Researcher: The target is a dimethyladenosine transferase from Actinomycetes.

Target sequence: MTPADHAVIAGRTVTASTVVAAPAAEVFALLADPHRHHEFDGSGTVRAAVTGPDRLGPGDRFSMSMRIGMPYRVTNSVVEFEQDRRIAWCHFAKAIWRYELDPVDGGTRVTETFDYGGSRFARGMELMKFPQGNAKSIRDTLRRLVTIFGAPA

Starting binder: GLSEEEAERFAEQLERALDAQKESKRALRAAGEDPAETTKILIGFVMKEMQKAAEEVDDEDEELVDEVMDKFFEKVAKFKEEVGNELDFTLR

Computed backbone of the complex, before any changes:
């Protein structure tokens, strides 16, 4: 079992990490291009047209058409940004999706976090077990990133 | 009283506001007893209800925030009760 095979739910955060065989700048370029998010999204949700810049910066917005049983559209705003190191966004629910990149021997450690502690909907999310469902989605996303960029030697 | 046209506009606005619930119930009937599809439909309903609640709140009005959030949690609890306790929320 690799470290990326399970996510940790602690407090109101869900976190997992993996290591990919690529420089942080290459991983960041993928994460910062919302038109490429379908390439690594592990949720299995039907993806539709994306609007937004090809390269996200601080405060940028991007929109996606989603279907999880029902169609809906969300607009995300970038709320944390450090070039080649960290990018995070949130939508109307104020839960944060964060990626953190740390150079390590042989590549980059990628940490994905779902932080819903700042959401006024947190109790509703917990009632619906979104944290547990997102733990599975995060694991699958990190596995896709390893497929894209390769596992370290 | 409302004119006939005003009453029709009001009914149309109300129906659009409730479309997510209708769509969810229709999708649930189509899903039958498939737990994975039922779970996705419930998650979608909750996402749309969260979005509606977020559009109604004004962060500077605590009483409105409390009222909107109470209604949101009541709708989610009622809808979850209607679809039963056998749902598995392992998706996202």
């Amino acid at each position: 079992m690799t470290p990326a095979d399970h996510a940790v739910i602690a407090g109101r955060t869900v976190t997992a990490s993996t290591v990919v065989a690529a420089p942080a700048a290459e991983v960041f370029a993928l994460l910062a291009d919302p038109h490429r998010h379908h390439e690594f999204d592990g949720s299995g949700t039907v993806r539709a047209a994306v609007t937004g810049p090809d390269r996200l910066g601080p405060g940028d917005r991007f929109s996606m058409s989603m279907r999880i049983g029902m169609p809906y559209r969300v607009t995300n705003s970038v709320v944390e940004f450090e070039q080649d190191r960290r990018i995070a966004w949130c939508h109307f629910a104020k839960a944060i999706w964060r990626y953190e990149l740390d150079p390590v021997d042989g590549g980059t450690r990628v940490t994905e976090t779902f932080d819903y502690g700042g959401s006024r909907f947190a109790r509703g999310m917990e009632l619906m077990k979104f944290p547990q469902g997102n733990a599975k989605s995060i694991r699958d996303t990190l596995r896709r990133l390893v497929t894209i960029f390769g596992a370290p030697a | 009283g409302l004119s006939e046209e005003e009453a029709e506009r009001f009914a149309e606005q109300l129906e659009r506001a409730l479309d997510a619930q209708k769509e969810s119930k229709r999708a649930l009937r189509a899903a039958g007893e498939d737990p994975a599809e039922t779970t996705k439909i419930l998650i979608g309903f909750v996402m749309k209800e969260m979005q509606k609640a977020a559009e109604e709140v004004d962060d500077e009005d605590e009483e409105l925030v409390d009222e909107v959030m109470d209604k949101f949690f009541e709708k989610v609890a009622k809808f979850k009760e209607e679809v039963g306790n056998e749902l598995d929320f392992t998706l996202r």

Modeller: All structures and binding effects here are computed, not measured, and may be mistaken.

Researcher: Binder D59 has no steady contact, while F89 brushes target K129 and G133, and T90 brushes G133. In your opinion, do D59F, F89L and T90I together push affinity up or down?

Modeller: Down from the starting design, by prediction. The variant finds no reliable pose, and the three effects can't be separated.

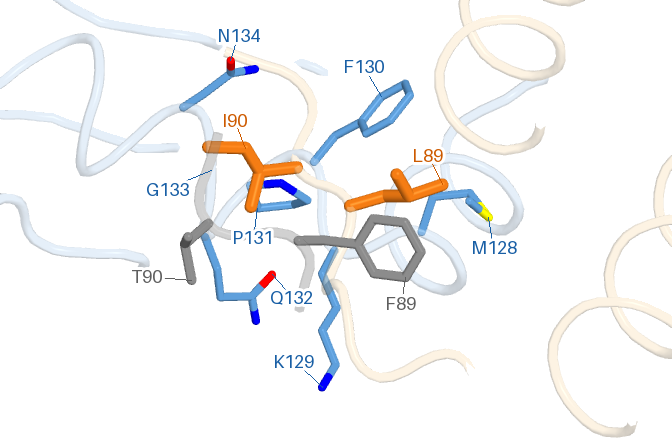
T90I and F89L on the earlier pose near target K129, F130 and G133, with old side chains gray, new ones orange and target residues blue. In every panel, a dashed line is a polar contact in that particular model; the text follows the consensus of the predictions, so the two can differ.

Researcher: Binder A54, in helix 3, rests against target F92 and F121. Is A54W neutral for binding?

Modeller: No, it's predicted to be detrimental, with no clear pose. Tryptophan is probably too bulky for the space beside those rings.

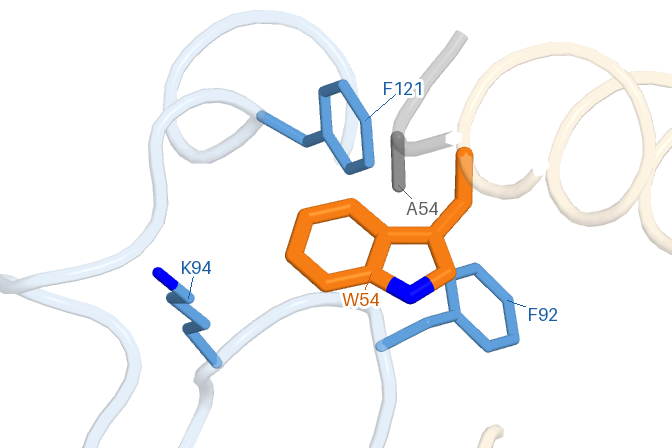
A54W with target F92, K94 and F121.

Researcher: Binder V46 touches target M128 and F130, and binder F72 touches F121. Would one anticipate weaker binding from V46Q, D59Q and F72I together?

Modeller: Yes, weaker binding is anticipated, and the placement is uncertain. A polar amide on a greasy surface could be responsible, as could the lost aromatic ring.

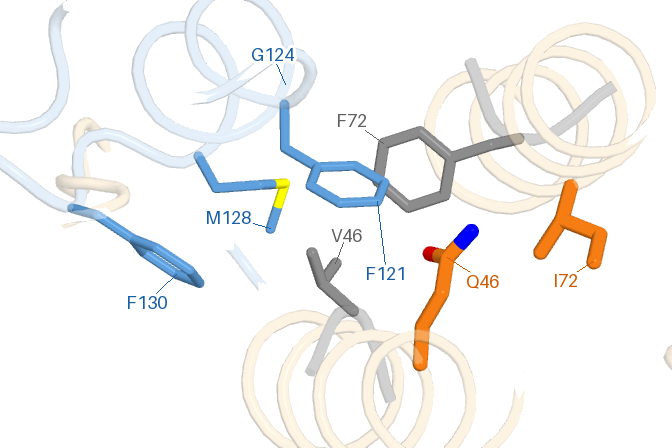
V46Q and F72I on the earlier pose, with target F121, M128 and F130.

Researcher: Binder D66, in helix 4, has no lasting contact. Say whether D66Y raises binding.

Modeller: It does in the prediction, and this variant becomes the incumbent. The tyrosine lies against target R120 and F121, where a ring plausibly covers surface that aspartate couldn't. Binder E63 also gains a salt bridge to R120, and binder Q51 reaches target V74 and hydrogen-bonds to the T75 backbone.

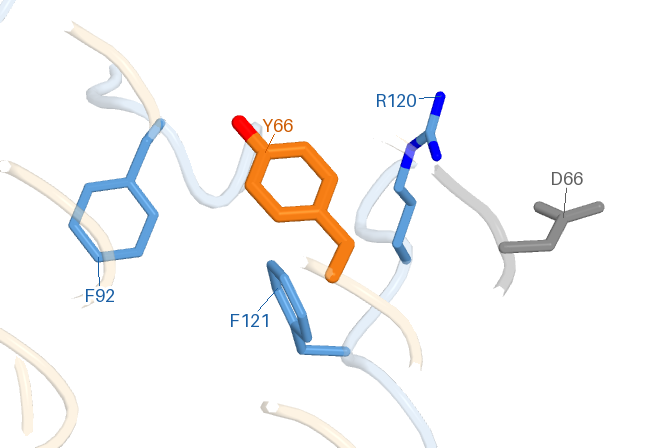
D66Y with target F92, R120 and F121, the old binder overlaid on the new pose.

Researcher: In that helix, binder D70 meets target F121, and binder A77 meets L127 and M128. Which way do D70Q and A77F move affinity?

Modeller: Neither direction, the prediction suggests, so the incumbent stays. Both keep their partners, and binder K80 reaches target M128. Position 77 seems to have room for a ring, without evident reward.

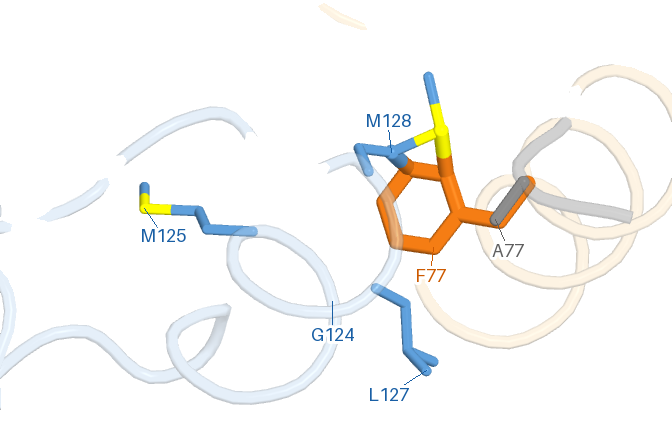
A77F with target G124, M125, L127 and M128.

Researcher: Binder M50 touches target F92 and F121, while binder R92 forms salt bridges with target D41 and E112 and lies against W97. Are M50T and R92S, along with A77V, a neutral change?

Modeller: No, they're modelled as detrimental, leaving no dependable pose. Serine can't form those salt bridges and threonine offers less nonpolar surface, though neither is tested alone.

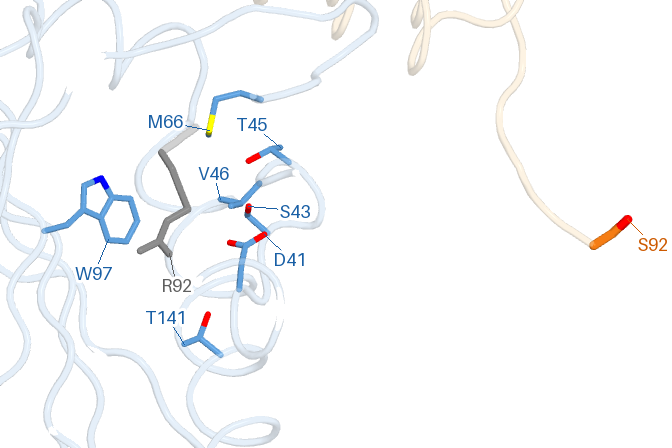
R92S on the earlier pose, with target D41, S43 and W97.

Researcher: Binder T39 grazes target M128. In the binder's tail, T90 hydrogen-bonds to target N134 and S137, and L91 touches F130 and bonds to N134 through its backbone. Should T39V, T90V and L91M bind less well than the incumbent?

Modeller: No, comparable binding is expected, and they aren't kept. Binder V39 still grazes target M128, V90 trades hydrogen bonds for simple contact, and M91 adds target M125 but lacks the backbone bond. Gains and losses may cancel.

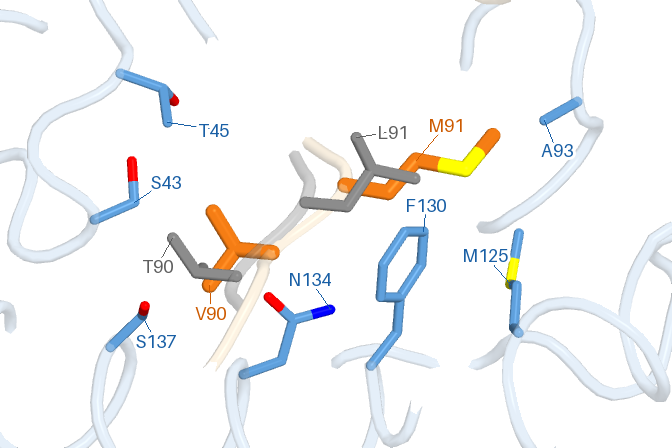
T90V and L91M with target M125, F130, N134 and S137.

Researcher: Binder Y66 sits against target R120 and F121, and binder R92 pairs with D41 and E112. Say whether Y66W with R92K raises binding.

Modeller: It doesn't; predicted binding is flat, so the incumbent stands. Tryptophan adds target F92, while lysine keeps both salt bridges but loses arginine's hydrogen bond to target Y99. Preserving the ring and the positive charge probably preserves what matters.

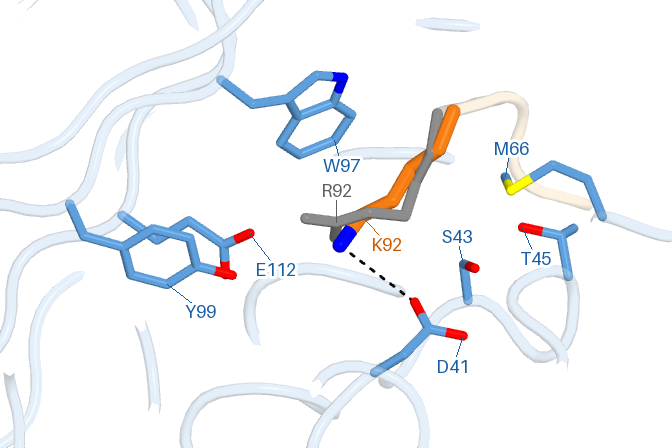
R92K with target D41, W97, Y99 and E112.

Researcher: Binder K40 leans on target I68, and binder F73 on F121 and F130. What's your view of K40M with F73Y: up or down?

Modeller: Far down, by prediction, with no settled pose. Burying a hydroxyl in that nonpolar patch could be costly, but losing the lysine may matter too.

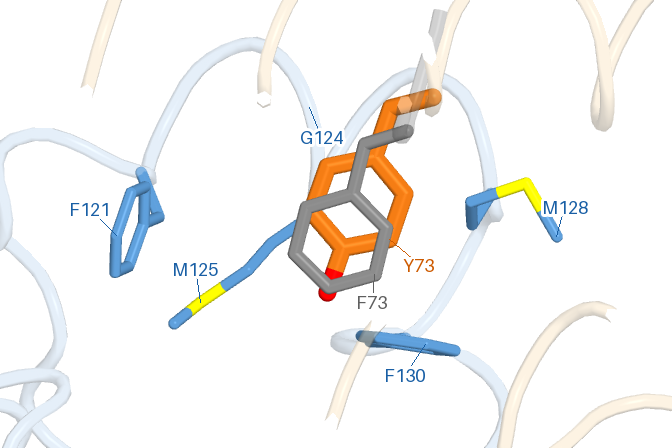
F73Y with target F121, M125, M128 and F130.

Researcher: Binder F45 only skims target M70, and binder E63 pairs with R120. Is F45M with E63Q neutral?

Modeller: No, it's predicted to be severely detrimental, and no trustworthy pose emerges. Glutamine gives up the charge pairing, and the phenylalanine may have supported the binder's own fold.

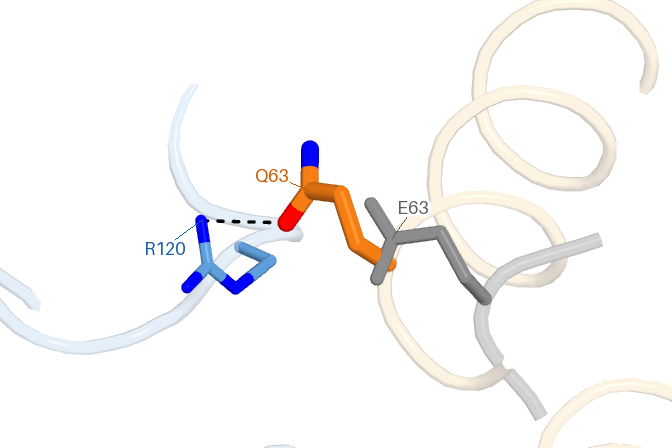
E63Q with target R120.

Researcher: Binder M47 nestles against target Y72 and F92, and binder L91 against F130. Would you anticipate weaker binding with M47E and L91I?

Modeller: Yes, much weaker binding is anticipated, without a definite pose. A carboxylate among aromatic rings is the likelier problem, though isoleucine's branching could also disturb the tail.

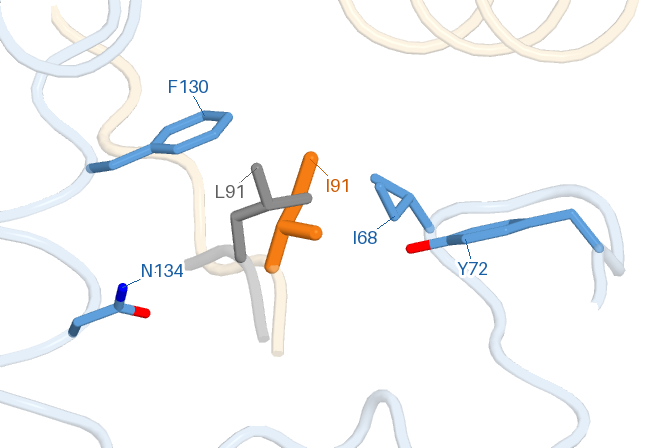
L91I with target I68, Y72, F130 and N134.

Researcher: Binder K48 now only brushes target M70, P71 and Y72. Say whether K48Q raises binding.

Modeller: It doesn't; computed binding is about level, and the incumbent remains. Glutamine settles against target Y72, so the charge here appears dispensable.

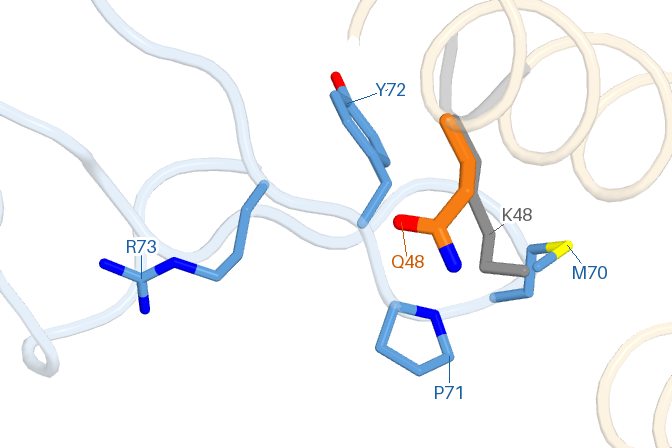
K48Q with target M70, P71, Y72 and R73.

Researcher: Binder I43, F89 and L91 all touch target F130, and I43 also meets I68 and M128. Do you think I43L, F89M and L91M send affinity up or down?

Modeller: Up, by prediction, giving a new incumbent. Binder L43 keeps target I68 and F130. Binder M89 touches target M128 and F130 and forms a backbone-to-backbone hydrogen bond with M128, while binder M91 adds M125 and retains its bond to N134. Flexible methionines may let the tail fit more closely, but the credit belongs to the set.

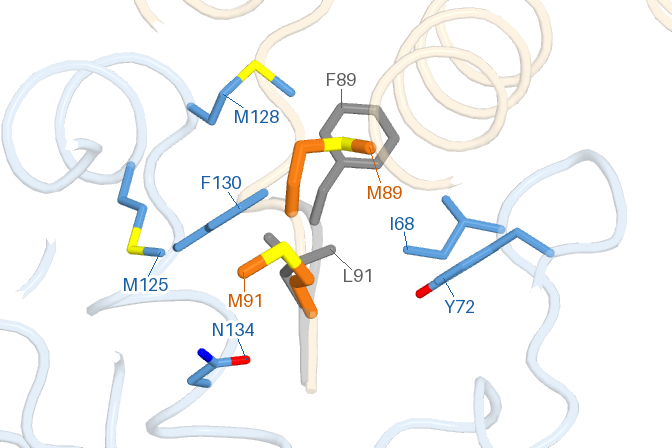
L91M and F89M with target M125, M128, F130 and N134.

Researcher: Binder L87, in the same tail, hardly reaches target M128 and K129. Is L87A neutral?

Modeller: No, it's predicted to be beneficial and is carried forward. Alanine makes equally faint contact, so local packing doesn't explain it. Binder R92 gains a backbone hydrogen bond to target T45, perhaps because the tail settles differently.

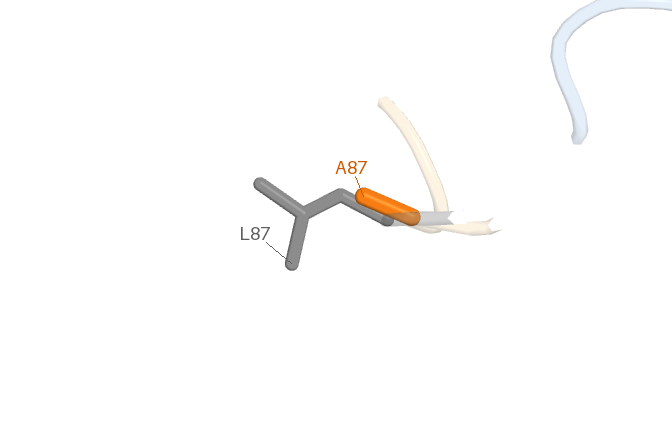
L87A, with no target residue near enough to draw.

Researcher: Binder K40 touches target I68, Q51 hydrogen-bonds to the target's T75 backbone, and M89 to its M128 backbone. Would K40L, Q51E and M89I be expected to trail the incumbent?

Modeller: Yes, far weaker binding is expected. Leucine still touches target I68, but both hydrogen bonds vanish, as does one from binder Y66 to the target's F92 backbone. Glutamate lacks glutamine's donor group and branched isoleucine may shift the tail, though the blame can't be divided.

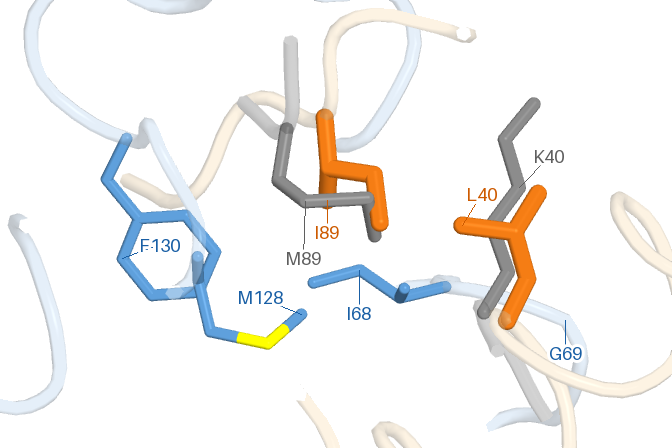
M89I and K40L with target I68, G69, M128 and F130.

Researcher: Binder M69, in helix 4, lies against target F121. Say whether M69I raises binding.

Modeller: It doesn't; it lowers predicted binding. Isoleucine still touches that ring, but binder Y66 and M89 lose their hydrogen bonds to the target's backbone. The branched side chain may nudge the whole binder out of position.

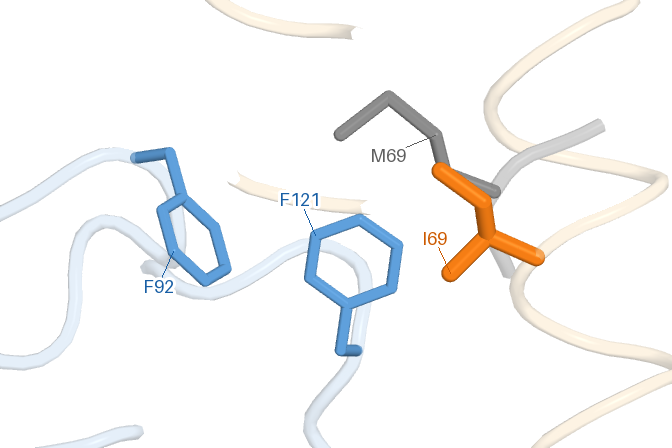
M69I with target F92 and F121.

Researcher: Binder E23, in helix 1, touches target M70, and binder D88 touches K129 and Q132. I'd welcome your opinion on whether E23A with D88P pushes affinity up or down.

Modeller: Up, in the prediction, and both join the incumbent. Alanine has no steady contact, while proline keeps aspartate's partners. Binder E86 gains a backbone hydrogen bond to target K129, and binder R92 bonds to Y99. Proline may stiffen the tail in a useful shape, although it isn't tested alone.

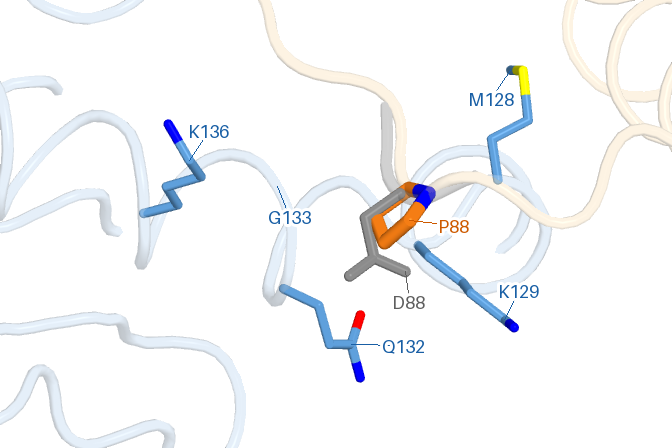
D88P with target K129, Q132 and G133.

Researcher: Binder L43 sits against target I68 and F130. Is L43E neutral for binding?

Modeller: No, it's modelled as detrimental. Glutamate leaves target F130 and only grazes I68. Binder K40 and Q51 lose contacts too, despite a new salt bridge from binder E62 to target R120. This nonpolar patch probably rejects a charge.

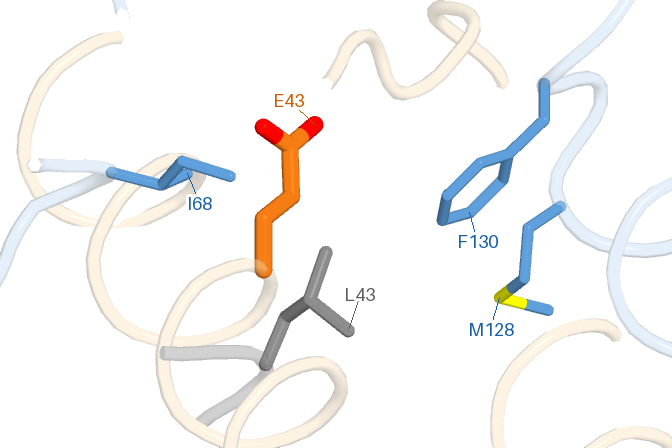
L43E with target I68, M128 and F130.

Researcher: Which design comes out best, and what does this target want?

Modeller: The best carries E23A, I43L, D66Y, L87A, D88P, F89M and L91M, and is predicted to bind far better than the start, with a confident interface.

Final binder: GLSEEEAERFAEQLERALDAQKASKRALRAAGEDPAETTKILLGFVMKEMQKAAEEVDDEDEELVYEVMDKFFEKVAKFKEEVGNEAPMTMR

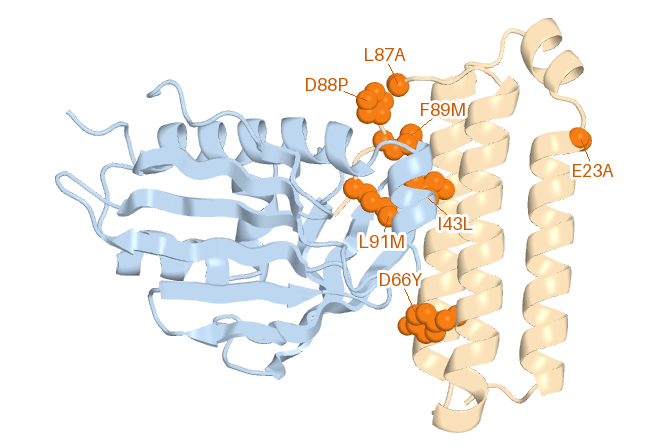
The final complex, target pale blue and binder pale orange, with side chains that differ from the start as orange spheres.

Modeller: The predictions favor nonpolar side chains at binder positions 43, 47, 50, 69 and 73, covering target I68, Y72, F92, F121 and F130. They favor an aromatic ring at 66 beside target R120 and F121, a small residue at 54 and methionine at 69.

In the tail, they favor alanine at 87 and, from combined substitutions, proline at 88 and methionines at 89 and 91, with backbone hydrogen bonds to target M128, K129 and N134. Position 92 appears to need a positive charge for target D41 and E112. Binder E63 and Q51 seem worth keeping for target R120 and the T75 backbone.

The clearest things to avoid are a charge at 43, bulk at 54 and isoleucine at 69. Polar groups at 46, 47, 50 or 73 and replacements of binder K40 are also suspect, though each appears only alongside other substitutions.